# Fitting a helical minibinder to an archaeal gamma carbonic anhydrase family protein

The target, a gamma carbonic anhydrase family protein from Euryarchaeota: MKKPIIHESVFVSKNALIIGDVEIKANSSVWPFASIRGDTGKIRIGRYTNIQDNVSIHEKVSIGDFVSVGHNAVVHGCEIGNNVIIGIHATVMDNAKIGKNCIIGAKALITEGKEIPDNSLVLGVPGKIVKTLDEEWHKKIRENADIYYELSRKYIKGEYNESV

The starting binder, 87 residues long: GKPDPNASPKAKAELNMVQIEREVIVEAAEERSATPEEAYEWASKHPGESLSDDVIREILKANGLTAKDAHDNMLGEGSYDRYLASQ

Structure prediction before any mutation:
């Protein structure tokens, strides 16, 4: 089994699990109890992307730059473009493709094989496109990723104590 | 409880993402509504944020509230006006 390749700038919580064929690019962060398991498919995670608490990533997955994957989300066998928010507790299923500059709402379900165009707000179970997002929202998505990047720098510097 | 003004940077980052989602949902509802009743109907049919969906629906339904009132009740007084000023 291949060992993960994680850029030295990436914050990885001591309570996260990263196994197998996983590559994580610069300035990303992996938060407590995230599980990223590249044992049956390769996982590629871009730059300035945050994988929040308790997120599960499994099977072949590609995640772009400036992506925020919210607490308890499931990202399974899919592709996610740049500058995306995956809402808290959302689920993205096998062979789904999420375009750039999207917001996937909390608890939304992106069903197998679903293709979400760029600039989409998706809500519900099953997920439905309810709005096209303009540049104002693209900037807000980017700002959220930037906030998590800055937070990760504080964690790397030891400004917060993780419990043992 | 009430928001802690001394909340950690991690807690503030998490609130920012929730705030973005709430604001975009309010904007989507406003684009589709001519009346509070129409806004409520639209919001009730879009349950993607189940945590806030019932709250938004109840606020609009119980009080005949505008998008401003729903926004201010959830995100704090003046939040809707600050939102509009940023358009």
């Amino acid at each position: 089994m291949k060992k993960p390749i994680i850029h030295e700038s990436v914050f990885v919580s001591k309570n996260a699990l990263i196994i197998g064929d996983v590559e994580i690019k610069a300035n990303s962060s992996v938060w407590p109890f995230a599980s990223i398991r590249g044992d049956t498919g390769k996982i590629r995670i871009g730059r300035y992307t945050n994988i929040q608490d308790n997120v599960s990533i499994h099977e072949k997955v590609s995640i772009g730059d400036f992506v925020s994957v919210g607490h308890n989300a499931v990202v399974h066998g899919c592709e996610i473009g740049n500058n995306v928010i995956i809402g808290i507790h959302a689920t993205v299923m096998d062979n789904a493709k999420i375009g750039k500059n999207c917001i996937i709402g909390a608890k939304a379900l992106i069903t197998e094989g679903k293709e979400i165009p760029d600039n989409s707000l998706v809500l519900g179970v099953p997920g439905k496109i309810v709005k096209t997002l303009d540049e104002e929202w693209h900037k807000k998505i980017r700002e959220n990723a930037d906030i998590y990047y800055e937070l990760s720098r504080k964690y790397i510097k030891g400004e917060y104590n993780e419990s043992v | 409880g009430k928001p802690d003004p001394n909340a950690s940077p991690k807690a503030k980052a998490e609130l920012n993402m929730v705030q973005i989602e709430r604001e975009v949902i309010v904007e989507a509802a406003e684009e589709r509504s001519a009346t509070p009743e129409e806004a409520y109907e639209w919001a009730s049919k879009h349950p993607g944020e189940s945590l806030s969906d019932d709250v938004i629906r109840e606020i609009l339904k119980a009080n005949g509230l505008t998008a401003k009132d729903a926004h201010d009740n959830m995100l704090g007084e003046g939040s809707y006006d600050r939102y509009l000023a940023s358009q």

The site combined strands, loops and a helical stretch of the target. The binder's first helix lay across it, meeting nonpolar target residues such as Ile85, Leu121 and Trp137 and polar ones such as Lys131, Lys140 and Asn144. All structures and outcomes here were computed, and no affinity was measured.

Each step was compared with the baseline, the best design up to that point.

## The amino terminus and helix 3

Step 1 put serine in place of Gly1 and proline in place of Asp54, in helix 3. Neither original residue had a steady contact with the target. The pair came out ahead in the prediction and became the baseline. The binder shifted its pose, and Pro54 grazed target Leu123 while Ser1 stayed clear. Proline may have stiffened the start of its helix, but neither substitution was tested alone.

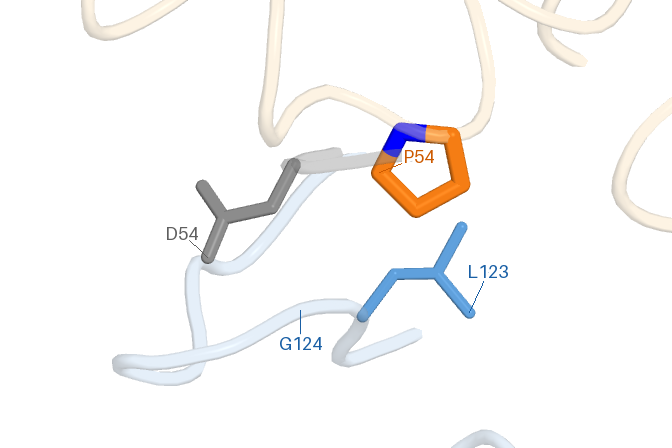
Proline in place of Asp54 near target Leu123 and Gly124, with the old binder laid onto the new pose (old side chain gray, new orange, target residues blue). Throughout, dashed lines are the polar contacts of just the one model drawn; the discussion ignores those that don't recur across predictions.

## The contact face of helix 1

Step 2 put glutamine in place of Asn16 and lysine in place of Glu21. Asn16 had hydrogen-bonded to target Asn144 and rested on Ile147; Glu21 had lain against target Gly105 and Ala106, hydrogen-bonding to the latter's backbone. Predicted affinity fell sharply, and no reliable pose emerged. Lysine cannot accept a hydrogen bond as glutamate does, which may have mattered, although either substitution could have been responsible.

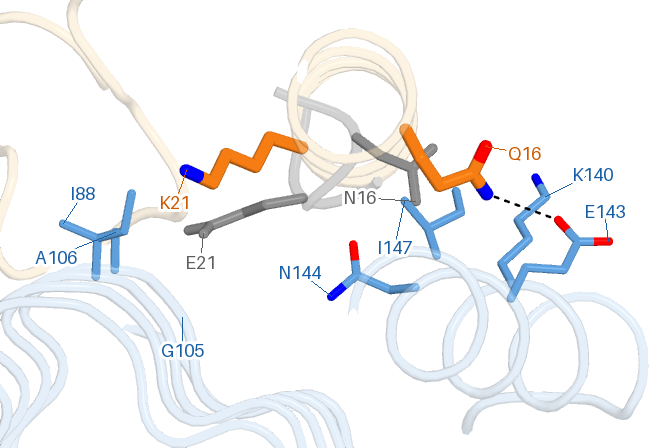
Glutamine in place of Asn16 and lysine in place of Glu21, with target residues including Gly105, Ala106, Asn144 and Ile147.

In step 3, tryptophan was tried in place of Val24, which sat against target Leu121, Lys131 and Trp137. The modelled interaction got much weaker, and the binder could not be placed with confidence. The space among those side chains was probably too small for an indole ring.

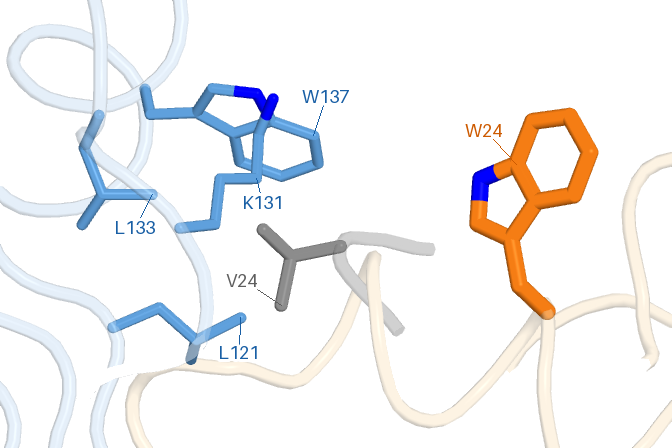
Tryptophan in place of Val24, laid onto the earlier pose among target Leu121, Lys131, Leu133 and Trp137.

## The chain ends and the edge of helix 1

Step 4 placed glutamate in helix 5 instead of Arg82, which had no lasting contact with the target. The charge reversal was predicted to be harmless and was not kept. Glu82 also stayed clear, presumably too distant for its charge to matter.

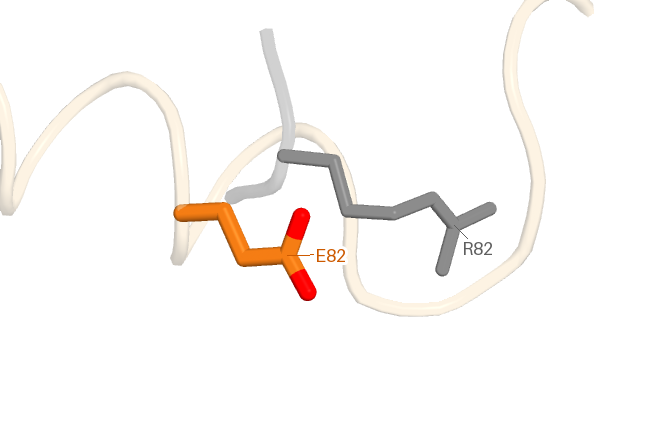
Glutamate in place of Arg82, with the old binder laid onto the new pose.

Step 5 tried valine in place of Ser1, likewise out of contact. Predicted affinity held level, so serine remained. Valine found no nonpolar partner on the target.

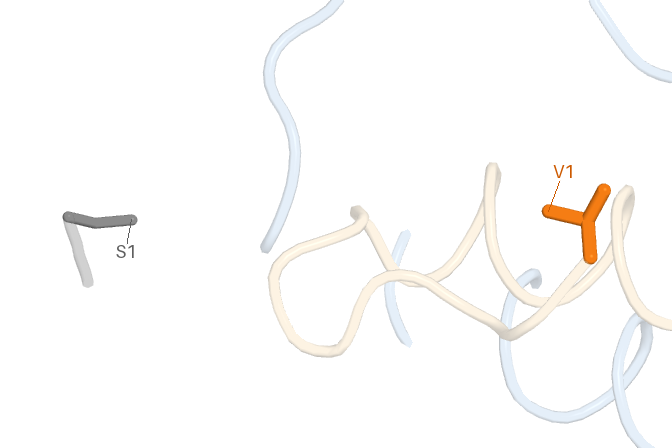
Valine in place of Ser1, with the old binder laid onto the new pose.

For step 6, isoleucine stood in place of Glu23, which had leaned on target Trp137 and formed a salt bridge with Lys140. This design came out far behind in the prediction, with no trustworthy pose to show why. A nonpolar side chain branched close to the backbone may suit this helical position poorly.

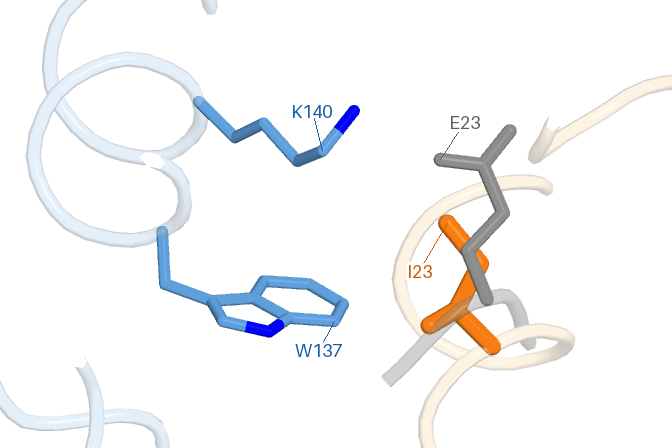
Isoleucine in place of Glu23, beside target Trp137 and Lys140.

Step 7 introduced serine in place of Asp4, a loop residue that did not engage the target. The modelled interaction was essentially unchanged, and aspartate stayed. Serine made no steady contact either.

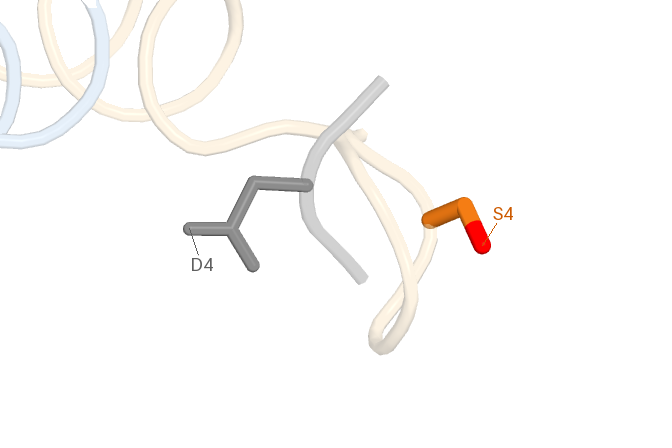
Serine in place of Asp4, with the old binder laid onto the new pose.

## Around the middle of helix 1

Step 8 put methionine in place of Arg22, which had no steady partner on the target. Predicted affinity rose substantially, making this the baseline. Met22 made no steady contact itself, but binder Lys10, Glu31 and Trp42 now settled against target Trp31, Lys131 and Val130, respectively. Binder Met17 lost a backbone hydrogen bond to target Asn144. The effect seemed indirect: methionine favors helices and may have improved the binder's internal packing or seating.

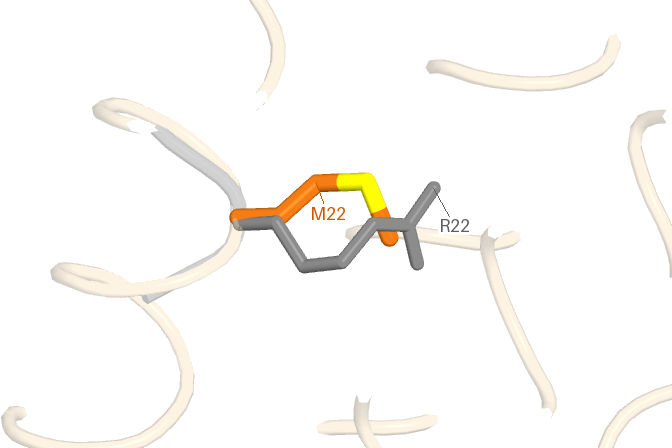
Methionine in place of Arg22, with no target residue close enough to draw.

Step 9 used alanine in place of Val24, the residue nestled against target Leu121, Lys131 and Trp137. The substitution was predicted to be very harmful. Ala24 still met Leu121 and Trp137 but no longer reached Lys131. Binder His46 also left target Leu123, and binder Glu49 lost its backbone hydrogen bond to target Lys107. Together with step 3, this suggested a space closely matched to valine, which alanine underfilled and tryptophan overfilled.

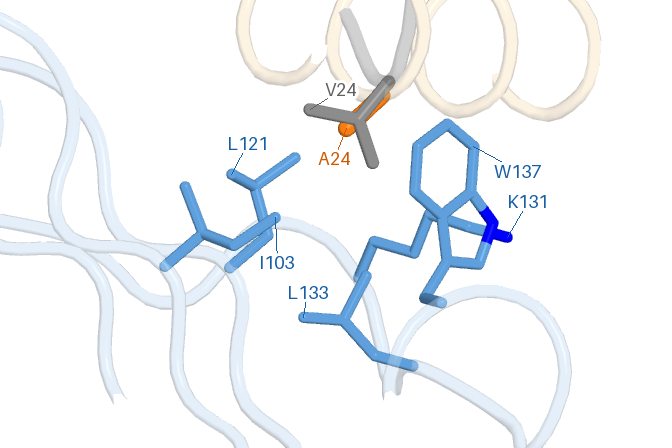
Alanine in place of Val24, among target Ile103, Leu121, Lys131 and Trp137.

In step 10, alanine went in place of Met17, which had packed against target Ile85, Ile88 and Asn144. The modelled interaction became far weaker. Ala17 only brushed Asn144, and the losses spread to other contacts, including that of binder Val55 with target His89. Methionine's long, flexible side chain probably anchored the helix by covering nonpolar surface that a methyl group could not reach.

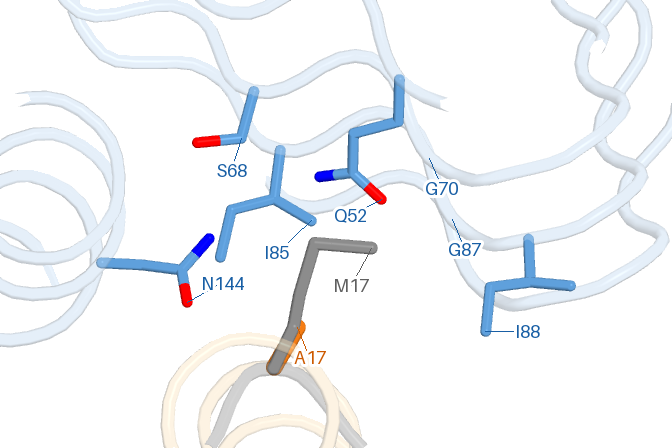
Alanine in place of Met17, facing target residues including Ile85, Ile88 and Asn144.

## Helix 2

Step 11 tried aspartate in place of Glu49, which had a backbone hydrogen bond with target Lys107. The prediction was about even, and glutamate was retained. The bond survived, as might be expected of one made through the backbone.

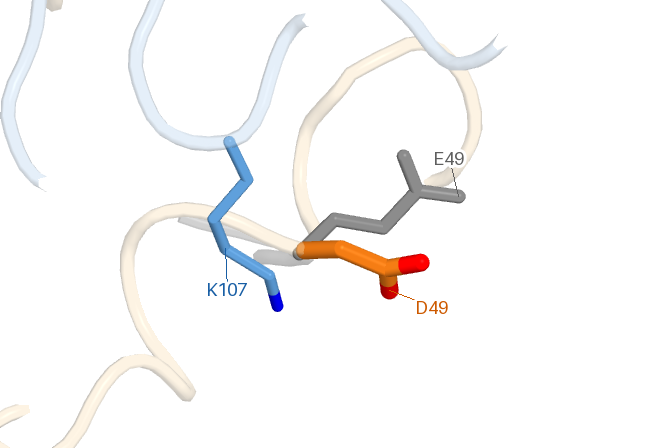
Aspartate in place of Glu49, next to target Lys107.

Step 12 put leucine in place of Pro47, which lacked a steady target contact. The modelled interaction got stronger, and the design became the baseline. Leu47 did not engage the target either, and binder Glu31 stopped packing on target Lys131, so the contacts did not explain the gain. Removing proline may have let the backbone relax.

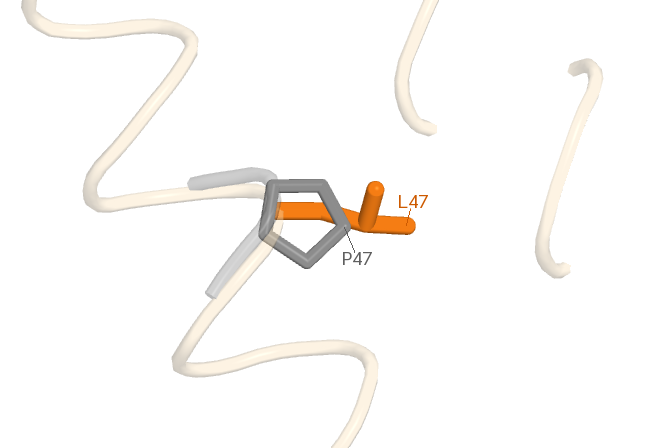
Leucine in place of Pro47, with no target residue close enough to draw.

## The polar rim

Step 13 introduced aspartate in place of Glu27. The glutamate had packed on target Lys131 and Trp137, forming a salt bridge with the first and a hydrogen bond with the second, while lying near the like charges of target Asp134 and Glu136. Predicted affinity barely moved, and the baseline stood. Asp27 kept both bonds and avoided the acidic neighbors, but it and Val24 lost their packing on Lys131. These effects may have cancelled.

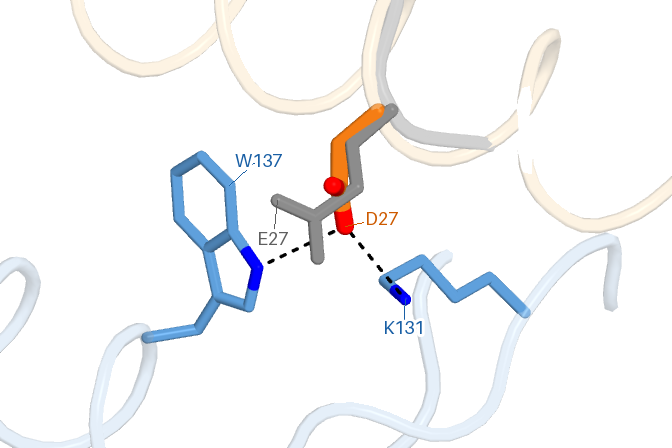
Aspartate in place of Glu27, beside target Lys131 and Trp137.

Step 14 tried tyrosine in place of Asn16, the partner of target Asn144 and Ile147. It came out level in the prediction and was not adopted. Tyr16 packed on both and on target Glu143, which became its hydrogen-bond partner instead of Asn144. The position evidently had room for a ring, pointing toward Glu21 as the likelier source of the loss in step 2, without proving it.

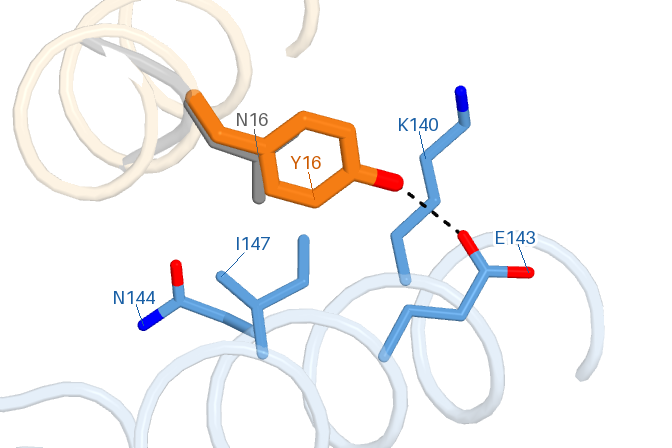
Tyrosine in place of Asn16, with target Lys140, Glu143, Asn144 and Ile147.

In step 15, alanine was tested in place of Glu27, with its bonds to target Lys131 and Trp137. This was predicted to be harmless, though glutamate stayed. Ala27 kept only the packing on Trp137, a contact that binder Ile20 lost. Relief from the nearby negative charges may have offset the missing bonds.

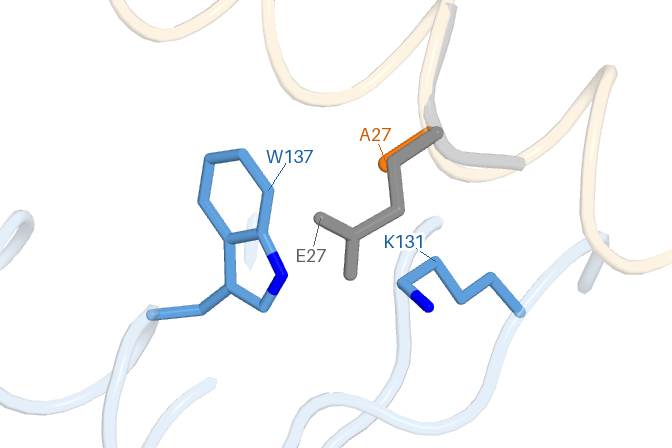
Alanine in place of Glu27, beside target Lys131 and Trp137.

Step 16 put serine in place of the binder's Asp53, a loop residue that hydrogen-bonded to target His89 and lay against it and Lys107. The modelled interaction stayed about as strong, and the baseline was unchanged. Ser53 preserved the hydrogen bond without the packing, and binder Met17 left target Gln52. A small polar group apparently sufficed here.

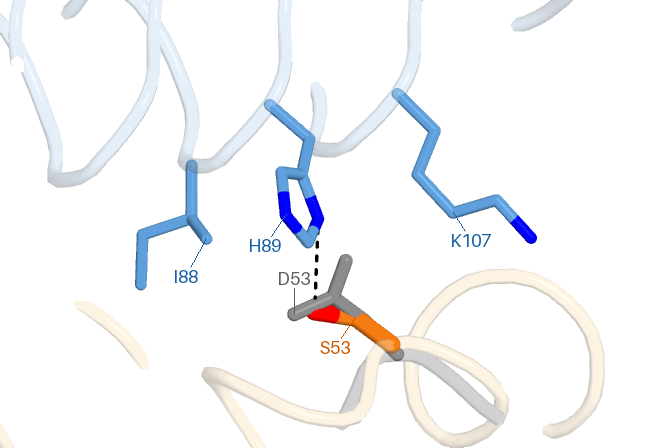
Serine in place of binder Asp53, near target Ile88, His89 and Lys107.

Step 17 tried lysine in place of Glu23, which rested on target Trp137 and paired with Lys140. The substitution was expected neither to help nor to hurt, and was set aside. Lys23 lost the salt bridge and only skimmed Trp137. The bridge thus looked dispensable, so the result of step 6 more likely reflected isoleucine's shape or nonpolar character.

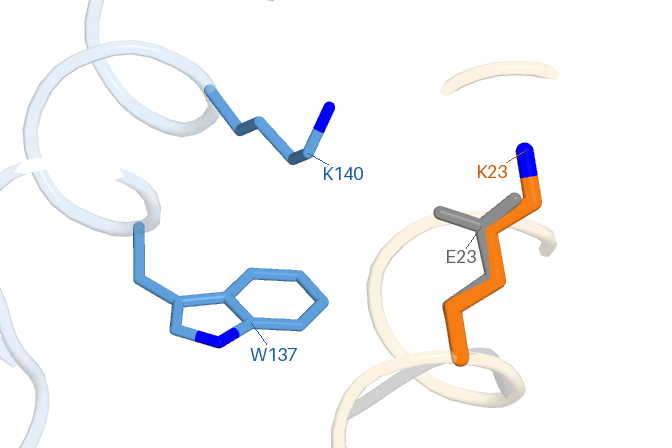
Lysine in place of Glu23, beside target Trp137 and Lys140.

Step 18 used glycine in place of Glu31, another salt-bridge partner of target Lys131. Predicted affinity was much the same, and glutamate remained. Gly31 made no steady contact, Val24 lost touch with target Lys131, and Met17 traded target Gln52 for Gly87. This salt bridge, too, seemed to contribute little.

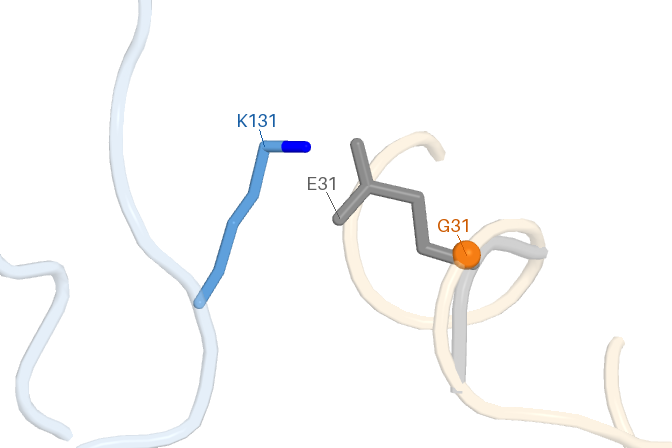
Glycine in place of Glu31, near target Lys131.

## What the target wants

The best design was that of step 12, carrying Ser1, Met22, Leu47 and Pro54: SKPDPNASPKAKAELNMVQIEMEVIVEAAEERSATPEEAYEWASKHLGESLSDPVIREILKANGLTAKDAHDNMLGEGSYDRYLASQ

It came out far ahead of the starting binder in the prediction, with a confidently modelled interface.

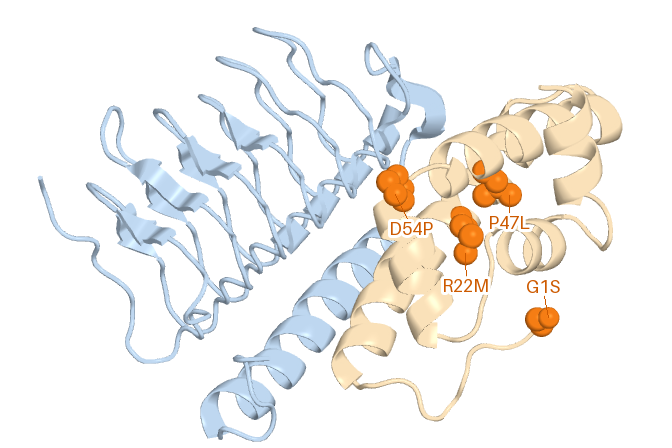
The whole final complex, with the target pale blue, the binder pale orange and side chains that differ from the start as orange spheres.

The predictions favored well-fitted nonpolar anchors on helix 1: a long side chain at binder position 17, reaching target Ile85 and Ile88, and a valine-sized one at 24, against target Leu121 and Trp137. They argued against shrinking either anchor or crowding position 24. Glu21, hydrogen-bonded to the backbone of target Ala106, seemed prudent to keep, though it was never changed alone.

The rim was more forgiving, and the salt bridges from binder positions 23, 27 and 31 each appeared dispensable. Position 16 accepted asparagine or tyrosine, position 53 a small polar residue, and position 23 either charge but not isoleucine. The predicted gains came from residues with little or no target contact, which suggested preserving the anchors while refining the scaffold that holds them.